Biochemist: What is the target, and where does the binder sit on it? These are the starting sequences.

Target: MSAICIIDDDCLIRLGIEMVLEDAGFRVRTFSSAAEFLQTGDFSDIDCILTDVEMPGGVTGLDLLAEMGGAAPACPIVVMTGKGEGSFRRAALALGARGYLEKPVPAPRLVAAVSDALRPAAPILAAE

Binder, a 90-residue minibinder: SSPLEQKLFLFMKHMKSYIEENAALWADERENDPEYKELEKLTSKELSDIMIDEVSKLTREELIAKLKDPDFVYKYALIFDVWFQKKFLN

Computed backbone of the complex, before any changes:
């Protein structure tokens, strides 16, 4: 059973994503900030991180990517951005994001992005 | 998660289940409800604030009792539906 970590400062959005991913058969852990997530210190039970980019509190989703991402990350990271924030896409991909979603995100695309990120990187090839 | 978040999750799952269990009838009812058109004018933040404010006023036991009240459930299912469509559906 794959475990997804959700990081988003908006309580209802975080819970809504949790509902969508649990209905799809994932286990979910949630955090209200990247700083709170980083304070746990133990990420061994997390298979994928789904994080918002812009969050209050000084640590952004891009900061998290820089800390944990790259060519051989501990786990895949999918980022979400607000509408009209296309400049973050290029930075996120350069930092090794395994997926990029622009809000509002339809639930099927949310599930697909997480599922794609969980696959080995080499066979991802736009398979969806 | 916090006690408030646990109540919000219970609330949100209940509204989602209600809408899904009544899916065919639900679409016709909301289309003909003038309150639905007024709710569509609100931002997603305004809709989320309405739901959070209501749930935060209730103990868990009070929320469970309210979830058995058909008028309460219908009202907040409309609010939840508009919010969810703005955030997760087209």
């Amino acid at each position: 059973m794959s475990a997804i970590c959700i990081i988003d400062d908006d309580c209802l959005i975080r819970l809504g994503i949790e509902m969508v991913l649990e209905d799809a058969g994932f286990r979910v852990r949630t955090f209200s900030s990247a700083a709170e997530f980083l304070q746990t210190g133990d990420f061994s039970d997390i298979d994928c991180i789904l994080t918002d980019v812009e969050m209050p509190g000084g640590v952004t989703g891009l900061d998290l990517l820089a800390e944990m991402g790259g060519a051989a990350p501990a786990c895949p990271i999918v980022v979400m951005t607000g509408k009209g924030e296309g400049s973050f896409r290029r930075a996120a991909l350069a930092l090794g994001a395994r997926g990029y979603l622009e809000k509002p995100v339809p639930a099927p695309r949310l599930v697909a992005a997480v599922s794609d990120a969980l696959r080995p990187a080499a066979p991802i090839l736009a398979a969806e | 998660s916090s006690p408030l978040e646990q109540k919000l999750f219970l609330f949100m799952k209940h509204m989602k289940s209600y809408i899904e269990e009544n899916a065919a009838l639900w679409a016709d009812e909301r289309e003909n409800d003038p309150e639905y058109k007024e709710l569509e004018k609100l931002t997603s933040k305004e809709l989320s604030d309405i739901m959070i404010d209501e749930v935060s006023k209730l103990t868990r036991e009070e929320l469970i009792a309210k979830l058995k009240d058909p008028d309460f459930v219908y009202k907040y299912a409309l609010i939840f539906d508009v919010w969810f469509q703005k955030k997760f559906l087209n």

Structural biologist: The target is a response regulator receiver domain-containing protein from Rhodoblastus. The site is mainly a helix running from its Cys11 to Asp23, with a hydrophobic face bordered by charged residues, plus the stretch around its Ala107. The binder meets it with helices 1, 3 and 5. Both the structures and the score used to judge binding are computed, not measured in the lab.

Biochemist: With the starting design as the template, what does W83Y in helix 5 do?

Structural biologist: Predicted binding is about the same, so the template stays. The binder's Trp83 rests against the target's Leu12 and Ile13. The smaller tyrosine reaches only Leu12, but the binder's Phe88 picks up Ile13, which may compensate.

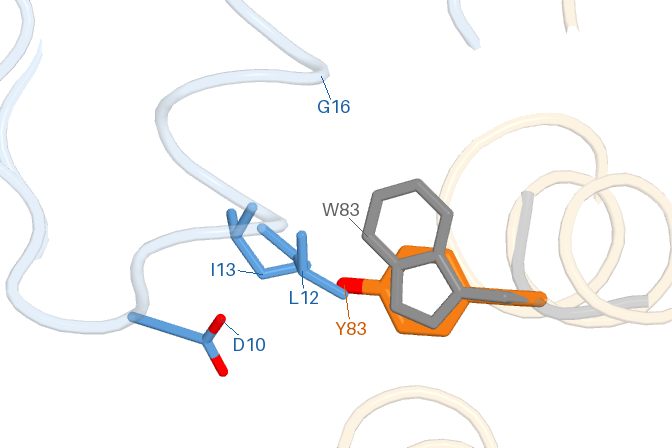
W83Y, with the old side chain in gray, the new one in orange, and target Asp10, Leu12, Ile13 and Gly16 in blue. In every panel, a dashed line is a polar contact in that particular model; the description keeps to bonds found in a majority of the models.

Biochemist: What about L8M, in helix 1?

Structural biologist: It is level by the score and is not kept. The binder's Leu8 lies against the target's Leu12, and so does methionine. One hydrophobic side chain seems able to stand in for another of similar size.

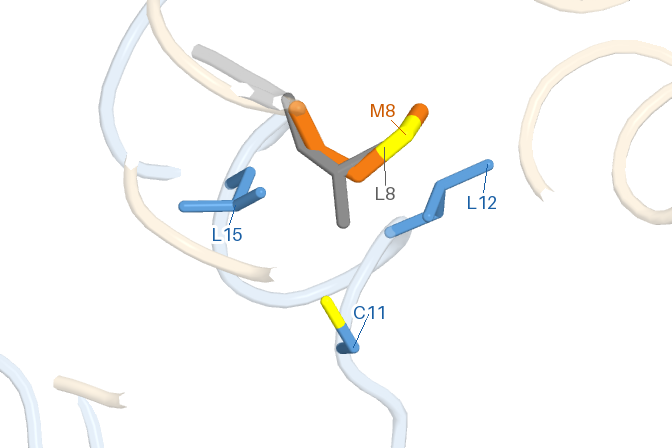
L8M beside target Cys11, Leu12 and Leu15.

Biochemist: And M12K, one turn along?

Structural biologist: That is expected to be a far weaker binder. The binder's Met12 nestles among the target's Leu12, Leu15 and Met19, whereas with lysine the prediction finds no reliable binding arrangement. Burying a charge in that hydrophobic patch is probably too costly.

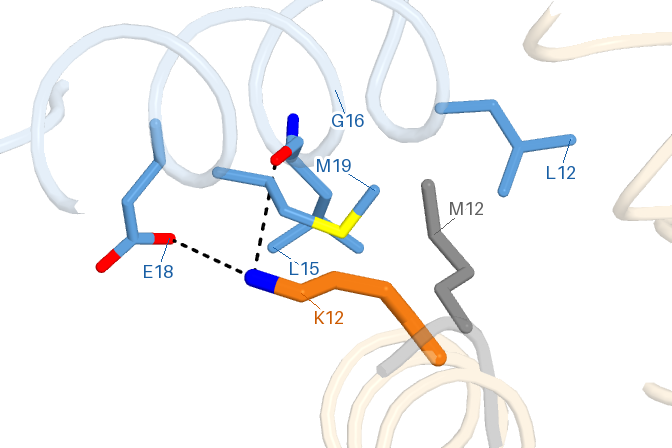
M12K with target Leu12, Leu15, Gly16, Glu18 and Met19.

Biochemist: How does S48R in helix 3 fare?

Structural biologist: Expected affinity is essentially unchanged. The binder's Ser48 only grazes the target's Leu12. Arginine leans on that leucine and forms a salt bridge with the target's Asp10, but these added contacts bring no clear benefit, and serine stays.

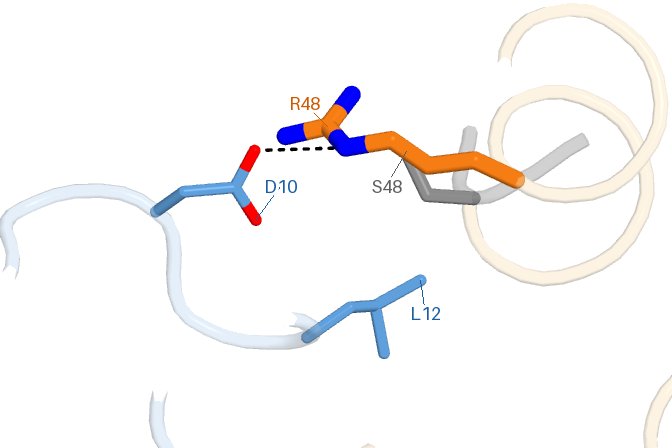
S48R near target Asp10 and Leu12.

Biochemist: Back in helix 1, what happens with L8G?

Structural biologist: Predicted binding is much weaker. Glycine removes the side chain that covers the target's Leu12, and the binder can no longer be placed with confidence. Lost hydrophobic packing is a likely cause, and glycine's flexibility may also loosen the helix.

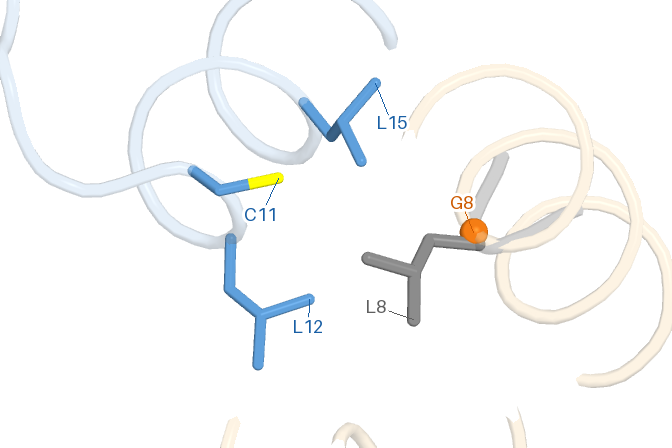
L8G with target Cys11, Leu12 and Leu15.

Biochemist: What does E5R do, near the start of that helix?

Structural biologist: It is expected to reduce affinity. The binder's Glu5 touches the target's Cys11 and forms a salt bridge with its Arg14. Arginine turns instead to the target's Leu15 and pairs with its Glu18. The new salt bridge apparently does not make up for the original contacts.

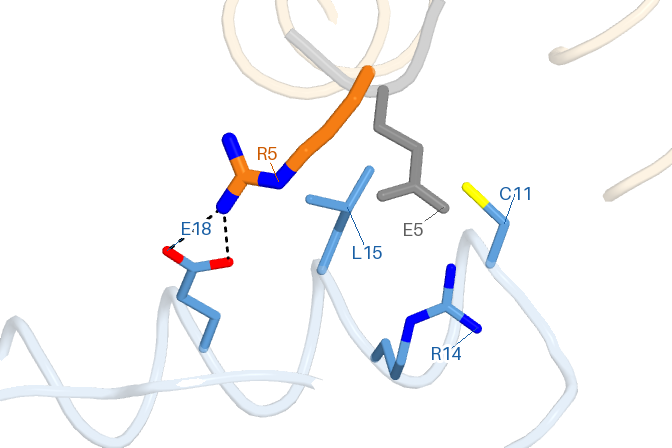
E5R among target Cys11, Arg14, Leu15 and Glu18.

Biochemist: And E5G at the same position?

Structural biologist: This is also inferior by the score, so the template keeps Glu5. Glycine merely brushes the target's Leu15. Both replacements give up the target's Cys11 and Arg14, suggesting that glutamate's own contacts matter, beyond any trouble a positive charge causes.

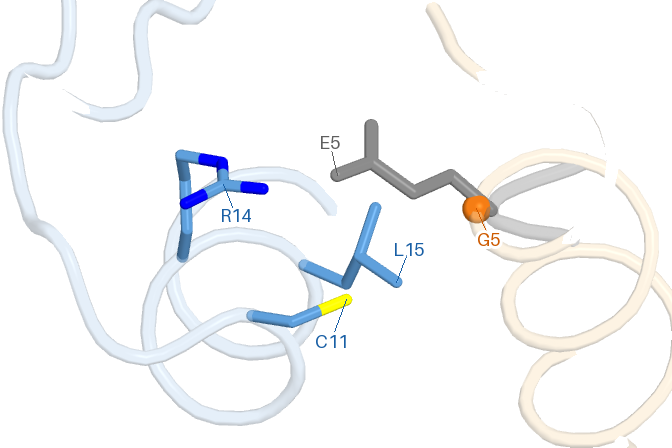
E5G near target Cys11, Arg14 and Leu15.

Biochemist: The next step is S48N, in helix 3. How does it compare?

Structural biologist: It scores about the same as the template and is not adopted. Asparagine sits more closely against the target's Leu12 than serine does and hydrogen bonds to its Asp10. Such bonds replace bonds to water, so the net gain may be small.

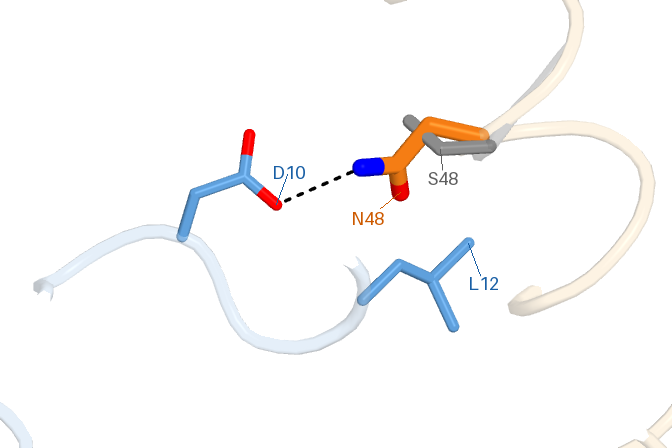
S48N beside target Asp10 and Leu12.

Biochemist: What about S48L?

Structural biologist: It is expected to reduce affinity sharply, and no dependable model of the complex emerges. Size alone seems an unlikely cause, since arginine fits. Serine, asparagine and arginine are all polar, whereas branched, nonpolar leucine may crowd the target's Asp10 without offering a hydrogen bond.

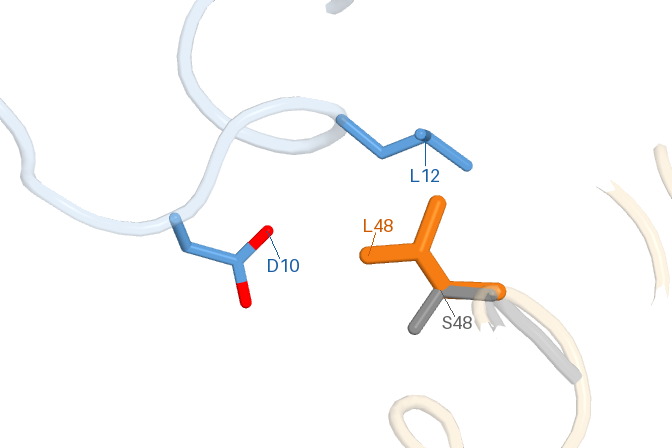
S48L laid onto the earlier design's pose, with target Asp10 and Leu12.

Biochemist: And L8R, in helix 1?

Structural biologist: That variant is far inferior by the score, and its position on the target is uncertain. A charged group replaces the hydrophobic partner of the target's Leu12. With methionine tolerated and glycine not, binder position 8 appears to need both bulk and nonpolar character.

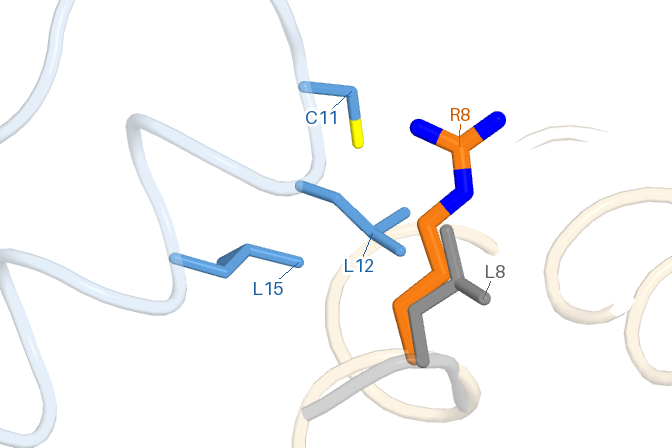
L8R laid onto the earlier design's pose, with target Cys11, Leu12 and Leu15.

Biochemist: What does K87W do in helix 5?

Structural biologist: It is expected to enhance affinity, and this variant becomes the template. The binder's Lys87 contacts the target's Ile13, while tryptophan also reaches the target's Lys103 and Pro104. The benefit could come from that packing or from removing a positive charge near Lys103; this step cannot separate the two.

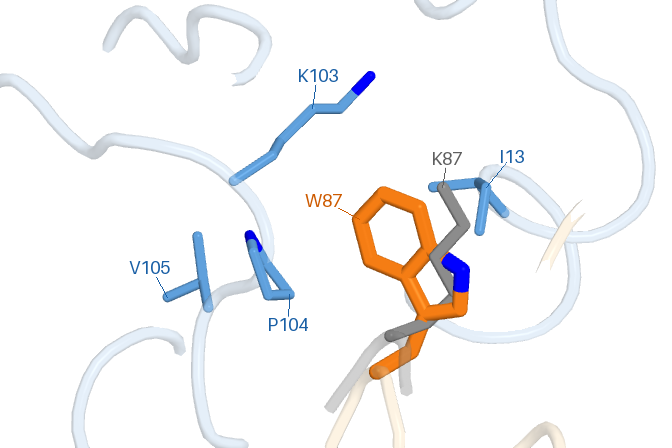
K87W with target Ile13, Lys103, Pro104 and Val105.

Biochemist: On that template, how does K16Q in helix 1 fare?

Structural biologist: Predicted binding hardly moves, so lysine stays. The binder's Lys16 lies along the target's Met19 and forms a salt bridge with its Asp23. Glutamine keeps the packing and substitutes a hydrogen bond. The bridge from binder Lys13 to target Glu22 also disappears, so neither charge pair looks essential.

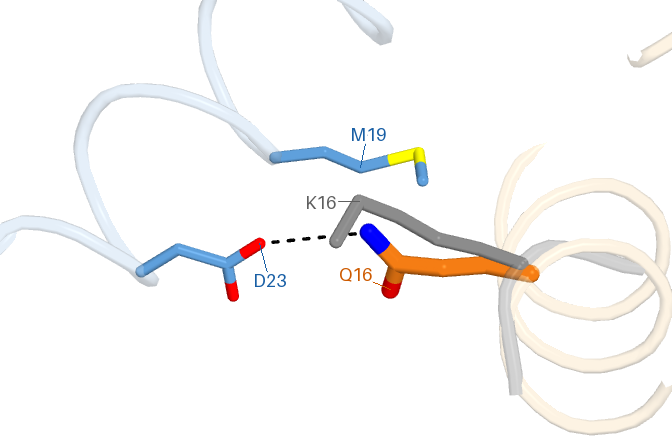
K16Q beside target Met19 and Asp23.

Biochemist: What about W83I, in helix 5?

Structural biologist: It is comparable by the score and is not carried forward. Unlike tryptophan, which meets the target's Leu12 and Ile13, isoleucine makes no consistent contact. The binder's Trp87 trades the target's Lys103 and Pro104 for Leu12, while the binder's Met12 loses that leucine. The contacts do not readily explain why these losses cost so little.

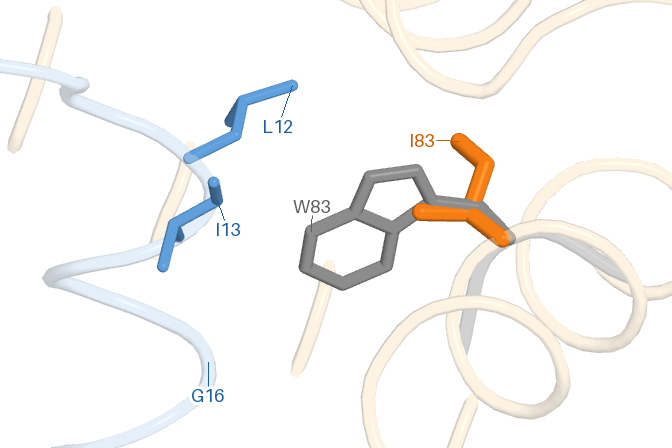
W83I with target Leu12, Ile13 and Gly16.

Biochemist: And N90R, at the binder's C-terminus?

Structural biologist: No real change in affinity is expected, and the template stands. In this loop position, asparagine and arginine both just skim the target's Pro106, so the side chain probably has little to contribute.

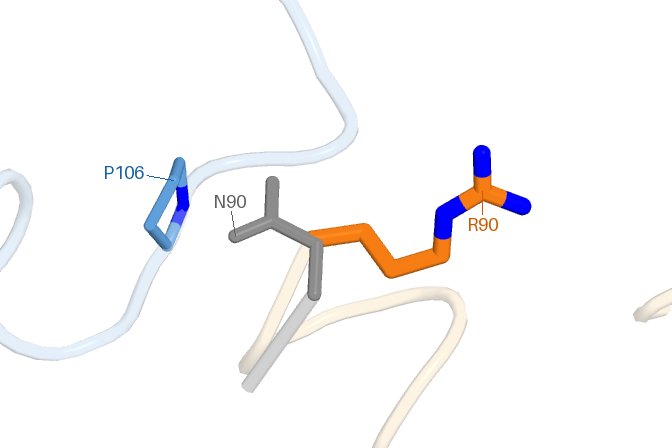
N90R near target Pro106.

Biochemist: How does F9Y in helix 1 compare?

Structural biologist: It is expected to bind about as well. In the template, the binder's Phe9 spans the target's Leu15, Glu18 and Met19. Tyrosine adds a hydroxyl and retains only Leu15, so that full spread of contacts seems dispensable.

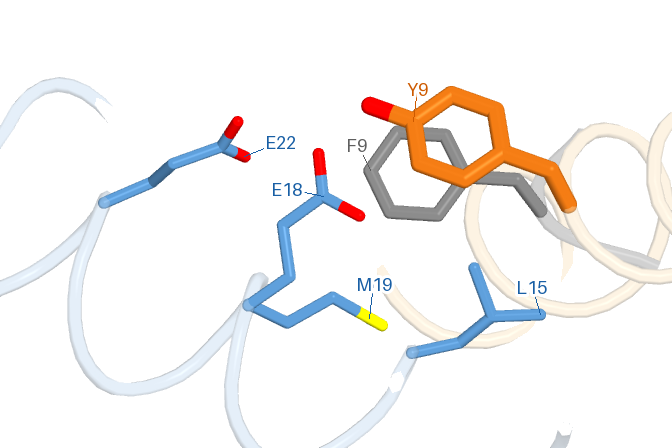
F9Y with target Leu15, Glu18, Met19 and Glu22.

Biochemist: And a larger ring there, F9W?

Structural biologist: Predicted binding is again similar, and phenylalanine stays. Tryptophan leaves the target's Leu15 and covers its Glu18, Met19 and Glu22, while the binder's Lys13 loses its bridge to Glu22. This surface appears to accept an aromatic ring in several placements.

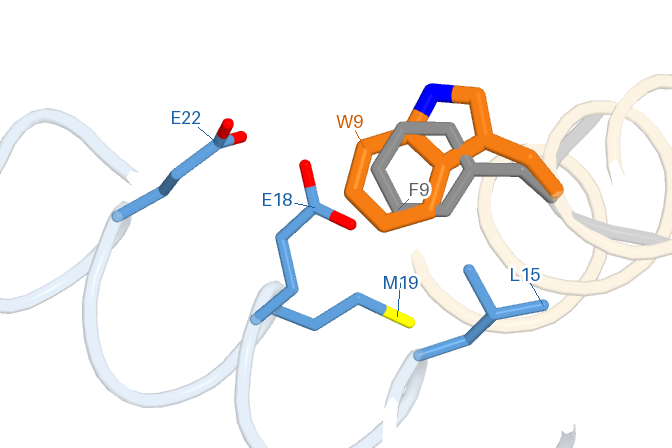
F9W alongside target Leu15, Glu18, Met19 and Glu22.

Biochemist: What does the same exchange do in helix 5, as F84W?

Structural biologist: This is expected to be a stronger binder, and the edit joins K87W in the template. The binder's Phe84 touches the target's Val20, while tryptophan extends over its Gly16 and Met19 as well. The larger ring plausibly fills the space over this hydrophobic face more completely.

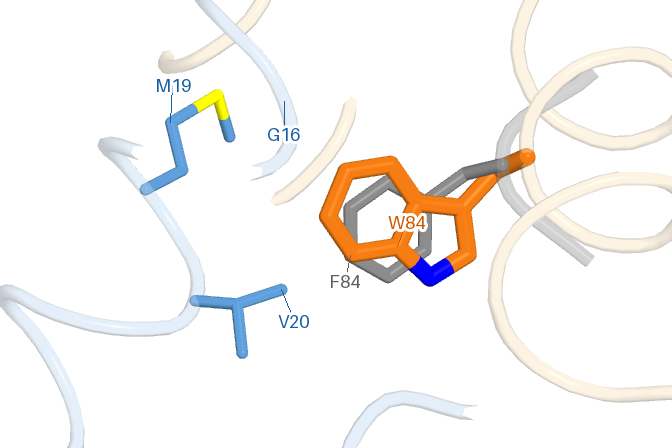
F84W with target Gly16, Met19 and Val20.

Biochemist: And W87N, a turn further along?

Structural biologist: It is superior by the score, so asparagine replaces tryptophan in the template. The binder's Asn87 keeps the target's Ile13 but gives up its Lys103 and Pro104, and the binder's Trp84 loses the target's Gly16. Those contacts do not explain the gain. Since both neutral residues improve on lysine, shedding the charge may matter more here than adding bulk.

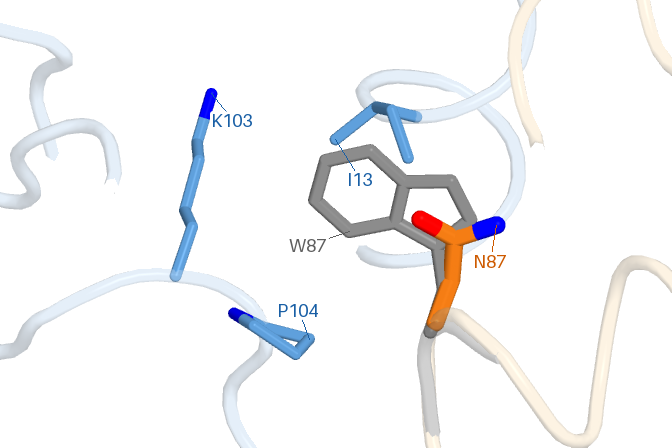
W87N near target Ile13, Lys103 and Pro104.

Biochemist: Which design ranks highest overall?

Structural biologist: It is F84W+K87N relative to the starting design, and its predicted binding is far stronger than at the start.

Its sequence is: SSPLEQKLFLFMKHMKSYIEENAALWADERENDPEYKELEKLTSKELSDIMIDEVSKLTREELIAKLKDPDFVYKYALIFDVWWQKNFLN

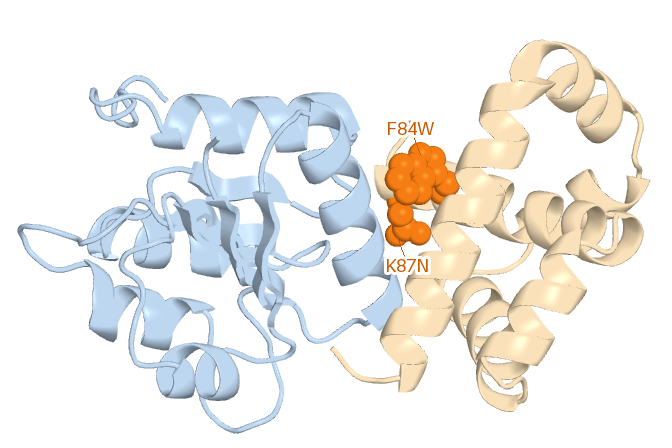
The whole final complex, with the target in pale blue, the binder in pale orange and the side chains changed by F84W+K87N as orange spheres.

Biochemist: So what does this target want from a binder?

Structural biologist: The predictions favor hydrophobic cover for the target's helix. From binder helix 1, that means leucine or methionine at position 8 against target Leu12, with Met12 and an aromatic residue at position 9 over target Leu15 and Met19. At the edge, they favor binder Glu5 paired with target Arg14.

In helix 5, they favor tryptophan at position 84 against target Val20, and neutral asparagine at 87 beside target Ile13. The binder's Phe88 covers target Gly16 and Ile17 and makes a backbone hydrogen bond to target Ala107, though no edit tests it. Binder positions 16, 83 and 90 tolerate the replacements tried, and 48 accepts polar side chains, short or long.

The binder residues to avoid, by these predictions, are lysine at 12, glycine or arginine at 8, and leucine at 48. Replacing Glu5 or leaving lysine at 87 is also expected to cost affinity.